Binding a DUF2845 domain with a minibinder

A site that mixes exposed hydrocarbon with polar backbone and charged side chains poses a double problem: a partner must cover the nonpolar groups while compensating any polar group it takes away from water. The target here, a DUF2845 domain-containing protein from Geobacteraceae, presents such a surface of strands and loops to a helical binder of 78 residues.

Target sequence: MRFLGAITLSFLLALPAWATENPTMICPKGIVSDGDYQVEVLAKCGEPAAKIRREEKRFEKVRDGGREKTLASTVTVDEWTFNFGPQEFLQLVVIEDGRVKRIESLGYGY

Starting binder: QPPKRKRSRLQRRLYRMAKAEYLRALKKEGKKGPRDLSPDAYRIYQIYRAAETIDLSEREVRILYRDLREEARRLRAQ

Computed backbone of the complex, before any changes:
Amino acid sequence: MRFLGAITLSFLLALPAWATENPTMICPKGIVSDGDYQVEVLAKCGEPAAKIRREEKRFEKVRDGGREKTLASTVTVDEWTFNFGPQEFLQLVVIEDGRVKRIESLGYGY
Amino acid sequence: QPPKRKRSRLQRRLYRMAKAEYLRALKKEGKKGPRDLSPDAYRIYQIYRAAETIDLSEREVRILYRDLREEARRLRAQ
């Protein structure tokens, strides 16, 4: 009989239990959707509580003349966190090349 | 204080539907208000509040109506 009880540590990939991707963020002056311009987010929601900007390299394999090539590109990623008070969830907006890519609700704000 | 704006017929319909779904979610989860709701139920609450308090465009109403149907479906599948 094989003993199997020691495998539990392989499950250390802990996502926050309350982090949830949503199709929209509801702001005081409207809603923000996937694909919205970064300036629209400012107009509807105001200034974020935190801003992080990073560059992300992307690699894509393409075929050109029957040959496979790897193309590299750089995407500018802005991560904006909105705090709407302690009764609302923190909102993370991920913006790629000036457009909203995804929206996540986190735990309660402050 | 600025005068209230008349909501569109479409937004008033969203409000009624979101309110109904929110009340169902409260009953299902044994809650009396929005605190400590499941993520799907809390999302329904957010849509209900938006329909109540924000002047939404017709496009925004259609987006939230789609979101409401999806969240309600997820909640019923639990």
């Amino acid at each position: 009989m094989r003993f199997l009880g020691a495998i539990t540590l392989s499950f250390l990939l802990a996502l926050p239990a309350w982090a949830t991707e949503n199709p929209t963020m509801i702001c005081p002056k409207g809603i923000v959707s996937d694909g919205d311009y970064q300036v629209e987010v400012l107009a509807k929601c105001g200034e974020p509580a935190a801003k992080i900007r990073r560059e992300e390299k992307r690699f894509e394999k393409v075929r050109d003349g029957g040959r496979e090539k790897t193309l590299a590109s750089t995407v500018t990623v802005d991560e904006w966190t909105f705090n709407f008070g302690p009764q609302e969830f923190l909102q993370l907006v991920v913006i790629e090349d000036g457009r909203v890519k995804r929206i996540e609700s986190l735990g309660y704000g402050y | 204080q600025p005068p209230k704006r008349k909501r569109s017929r479409l937004q008033r319909r969203l409000y009624r539907m979101a309110k109904a779904e929110y009340l169902r979610a409260l009953k299902k989860e044994g809650k009396k208000g929005p605190r400590d709701l499941s993520p799907d139920a809390y999302r329904i609450y957010q849509i209900y509040r938006a329909a109540e308090t924000i002047d939404l465009s017709e496009r925004e109403v259609r987006i939230l109506y789609r979101d409401l149907r999806e969240e309600a479906r997820r909640l019923r599948a639990q």

At the start, the binder's second helix meets target N22, T24, I26, Q87, E88 and F89, and its third helix meets target P23, T24, I26 and I31. Each round alters the parent sequence, meaning the best design so far. All structures and changes in binding described here are computed predictions, not measurements.

The first round makes R74K in the third helix, where the arginine has no lasting contact with the target. The predicted verdict is neutral, and the parent sequence stands. Lysine finds no partner either, as expected away from the interface.

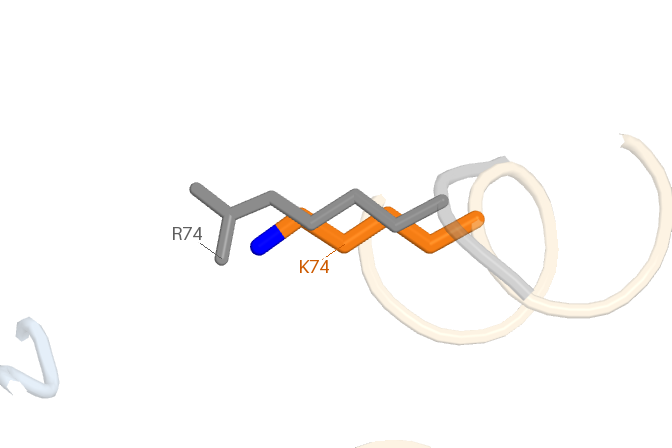
R74K, with the old side chain in gray and the new in orange; target residues, blue in close-ups, are too distant to appear. Only one of the repeated predictions is pictured each time, with dashes for its possible hydrogen bonds; the text counts only contacts that most of the models share.

A50F enlarges a second-helix alanine that rests against target I26. It makes for a much worse predicted binder and is dropped. The variant cannot be placed reliably on the target, so its contacts are unknown, but there is probably no room for a ring where the methyl group sits.

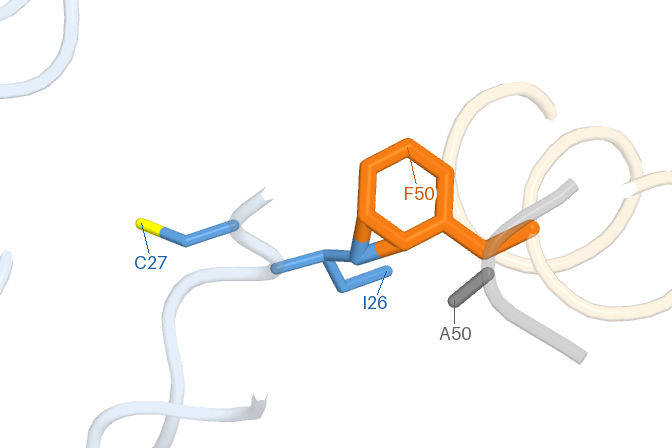
A50F with target I26 and C27.

I54F replaces a loop isoleucine that grazes target I26, C27, P28 and G30. Predicted affinity probably stays level with the parent sequence, which is retained. The ring lies against target P28, K29, G30 and I31, while binder E60 loses its hold on target I31 and binder Y42 its hydrogen bond to target E88. Gains and losses may cancel.

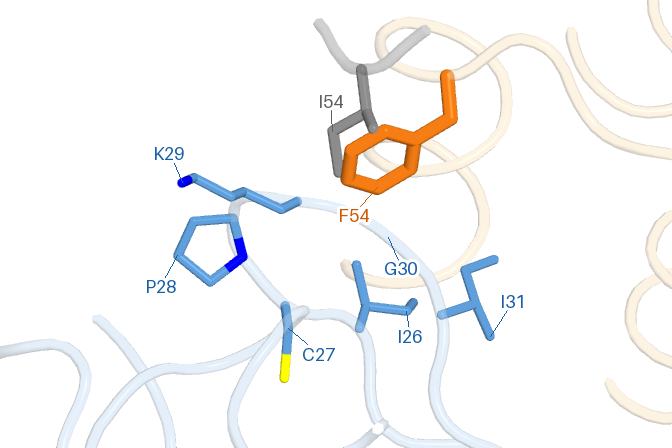
I54F with target residues I26 through I31.

Y42H and E60D come together. In the second helix, Y42 hydrogen-bonds to target E88 and the Q87 backbone and touches F89; in the third, E60 lies against target I31 and hydrogen-bonds to its backbone. In summary, the pair is a predicted improvement, and both enter the parent sequence. H42 rests on target E88 and F89, D60 preserves the glutamate's contacts, and binder Q46 gains a hydrogen bond to target E88. Smaller side chains may let the helices settle better, though neither substitution can be credited alone.

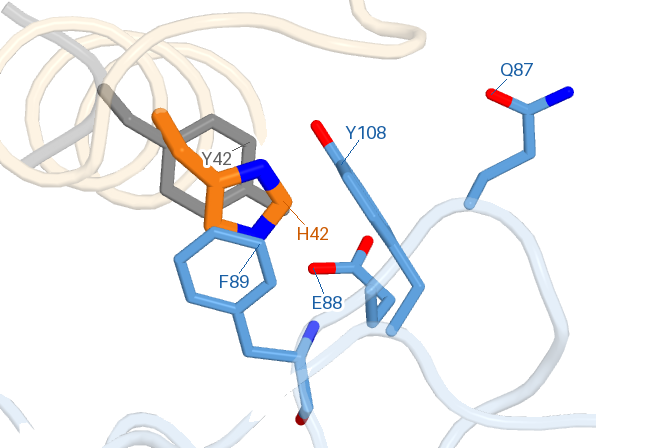
Y42H with target Q87, E88, F89 and Y108.

The next round combines D36Q and D67L. Loop residue D36 hydrogen-bonds through its backbone to target Y108, and third-helix D67 hydrogen-bonds to target T24. Think of the pair as a large downgrade to predicted binding; it is discarded. Q36 only brushes target Y108, and L67 touches target T24 without a hydrogen bond. Binder R43 also loses its bonds to that threonine, and binder R49 its salt bridge to target E88, suggesting that a wider polar network is disturbed.

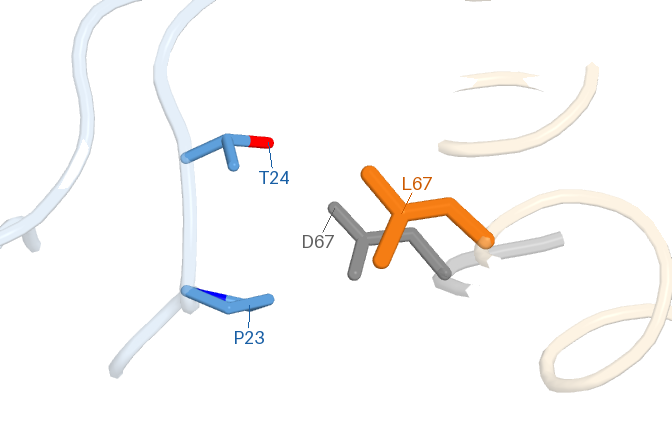
D67L with target P23 and T24.

R43L is paired with I63Y. Second-helix R43 hydrogen-bonds to both backbone and side chain of target T24, while third-helix I63 skims target T24, I31 and S33. The computed verdict is a heavy loss, and neither is kept. No dependable bound structure emerges. Leucine cannot supply arginine's hydrogen bonds, a plausible cause, but tyrosine's bulk may also contribute.

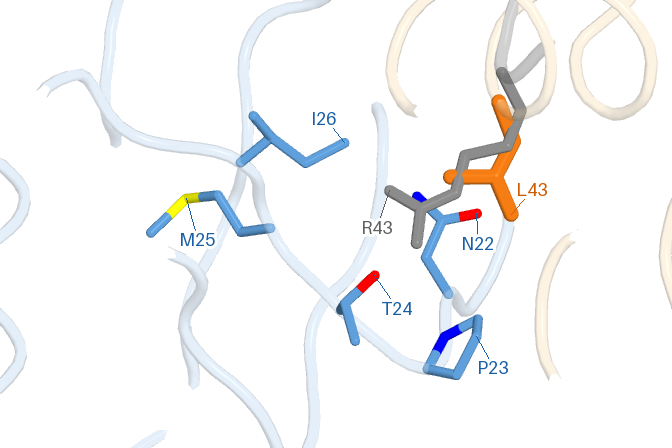
R43L with target residues N22 through I26.

D60N puts an amide in place of the carboxylate that contacts target I31 and bonds to its backbone. Against the target, this makes for a worse predicted binder, so aspartate stays. N60 still touches the isoleucine but loses the hydrogen bond, perhaps because a neutral amide is a weaker acceptor.

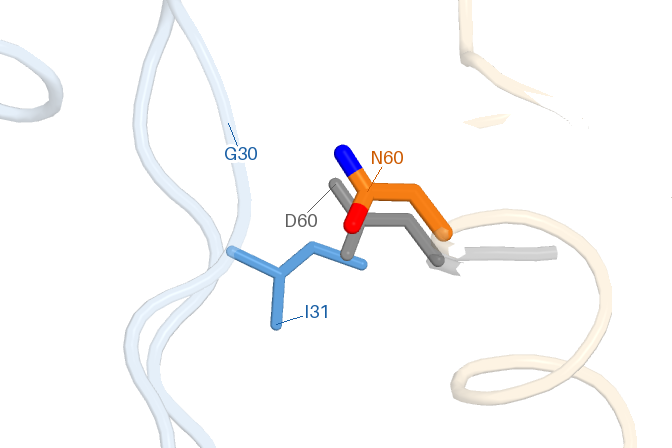
D60N with target G30 and I31.

Y45E changes a second-helix tyrosine in marginal contact with target E88. The variant's modelled affinity probably matches that of the parent sequence, which is left unchanged. E45 has no persistent partner, and at target Y108 a contact from binder R35 replaces the bond from binder D36. Position 45 appears peripheral.

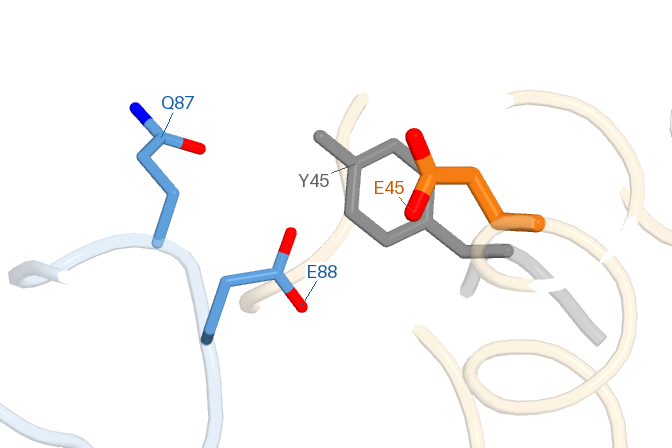
Y45E with target Q87 and E88.

L37Q and I47V follow. Loop residue L37 makes a backbone hydrogen bond to target Y108, and second-helix I47 just reaches target I26. The round amounts to a predicted setback and is not carried forward. V47 keeps its faint contact, but binder positions 36 and 37 both lose their bonds to target Y108. Leucine may help shape this loop, although the valine's effect cannot be separated.

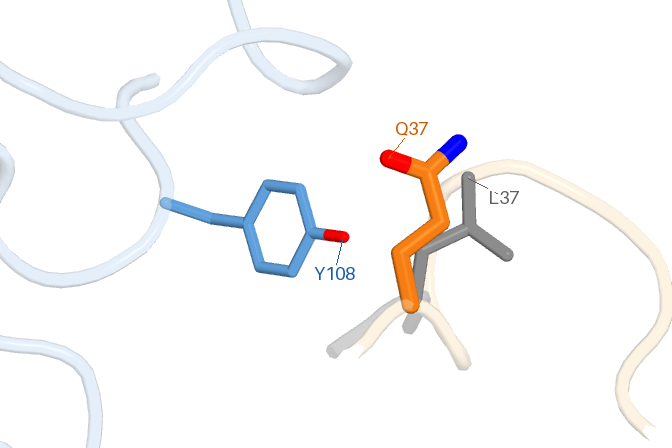
L37Q with target Y108.

R43E reverses the charge of the binder residue that bonds to the backbone and hydroxyl of target T24. This is best read as a severe downgrade to computed binding, and arginine remains. E43 loses those bonds and merely grazes target N22. The target loop seems to need a long hydrogen-bond donor here, which neither glutamate nor leucine provides.

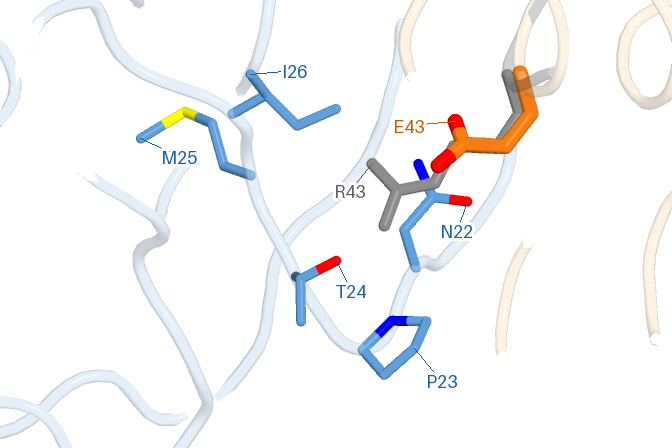
R43E with target residues N22 through I26.

R35Q and I54V alter two loop positions, where R35 hydrogen-bonds to the backbone of target P86 and I54 now rests on target P28. The verdict is a predicted loss, and the parent sequence stands. Q35 trades the bond for contact with target Q87, while V54 leaves the proline and only brushes target C27. Shorter reach at either position could be responsible.

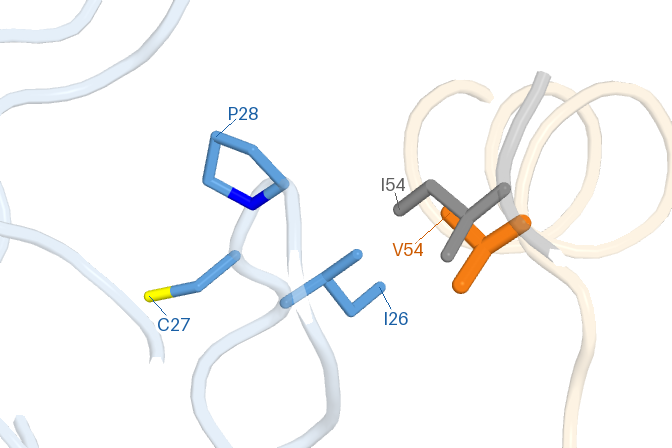
I54V with target I26, C27 and P28.

L64Q replaces a third-helix leucine lying across target I26 and I31. The result is expected to be a weaker binder and is set aside. Glutamine touches the same residues, so the contacts alone do not explain the decline. Burying a polar amide against hydrocarbon probably costs hydration with little return.

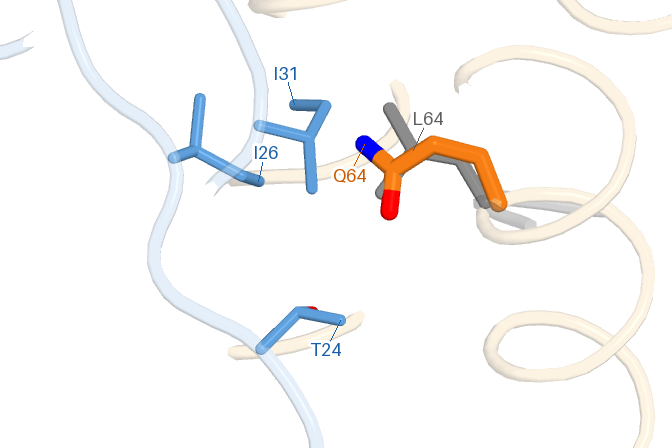
L64Q with target T24, I26 and I31.

I54L exchanges the loop isoleucine on target P28 for its isomer. Predicted affinity probably rises above that of the parent sequence, and L54 is adopted. Leucine meets the same proline, and binder R35 gains contact with target Q87. Branching farther from the backbone may suit the loop better, though the contacts reveal little difference.

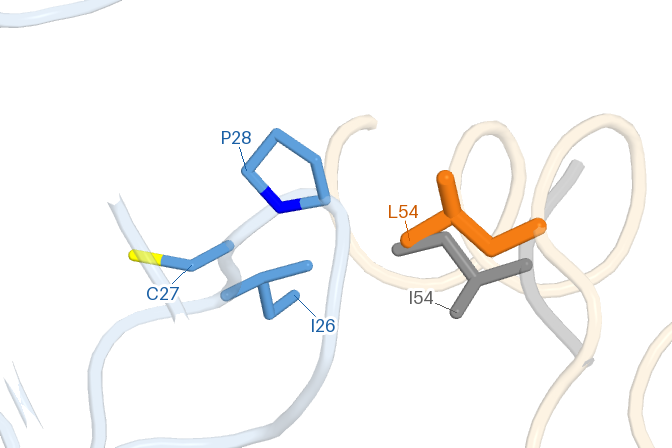
I54L with target I26, C27 and P28.

I47T is combined with D60N. In this parent sequence, I47 lightly touches target I26, and D60 lies against target I31 without its earlier hydrogen bond. In sum, the prediction is a major setback, and both are rejected. The bound arrangement is too uncertain to interpret. D60N is unfavorable alone in the earlier parent sequence, and a polar threonine near target I26 may add to the cost.

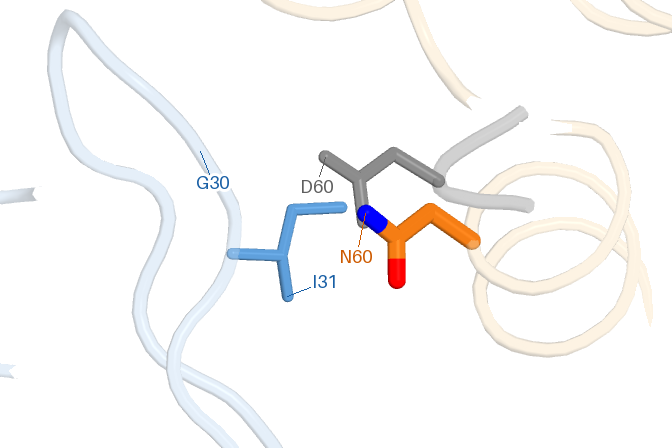
D60N with target G30 and I31.

Y45D accompanies L64V. The tyrosine skirts target Q87 and E88, while the leucine covers target I26 and I31. Think of this as a steep downgrade to modelled binding, which leaves the parent sequence in place. No trustworthy complex is obtained. Valine may be too short to span the isoleucines, and both new residues are poor helix formers.

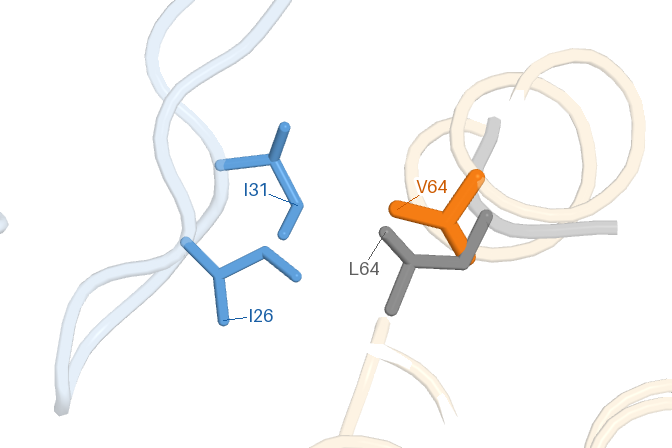
L64V with target I26 and I31.

Q46E puts a charge on the second-helix residue that hydrogen-bonds to target E88. The predicted verdict is a gain, and E46 joins the parent sequence. The contacts do not explain this result: the hydrogen bond gives way to neighboring negative charges, and binder R35 loses contact with target Q87.

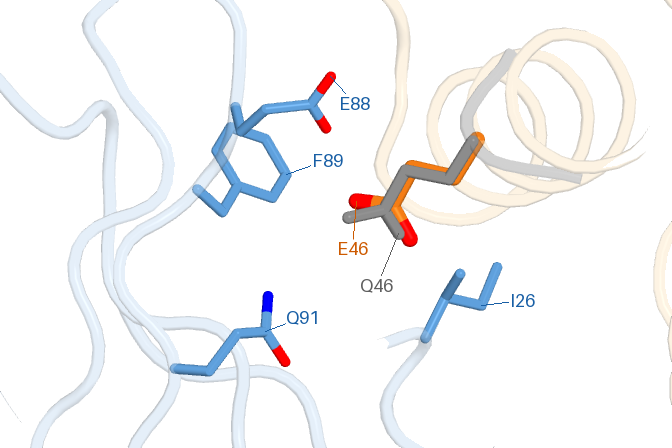
Q46E with target I26, E88, F89 and Q91.

The best design carries Y42H, Q46E, I54L and E60D, and is predicted to bind far better than the start.

Final binder: QPPKRKRSRLQRRLYRMAKAEYLRALKKEGKKGPRDLSPDAHRIYEIYRAAETLDLSERDVRILYRDLREEARRLRAQ

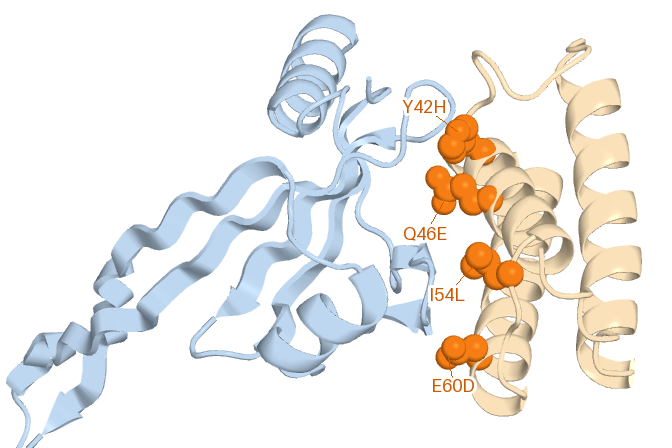
The final complex, with the target in pale blue, the binder in pale orange and side chains that differ from the start as orange spheres.

The predictions favor a closely fitted nonpolar center: a small alanine at binder position 50 against target I26, leucine at 64 across target I26 and I31, and leucine at 54 on target P28. Around it they favor polar partners, with binder R43 and D67 bonding to target T24, binder R49 pairing with target E88, and a carboxylate at binder position 60 beside target I31. The binder loop bearing R35 and D36 holds target P86 and Y108, and binder H42, introduced only alongside D60, rests on target F89. Glutamate is preferred to glutamine at binder position 46 for reasons that remain unclear.

In the binder, the predictions argue against a bulky ring at 50, charge reversal at 43, and an amide at 60 or 64. With less certainty, because the evidence comes from paired substitutions, they also discourage leucine at 43 or 67, valine at 54 or 64, smaller residues at 47, and glutamine at 35 to 37.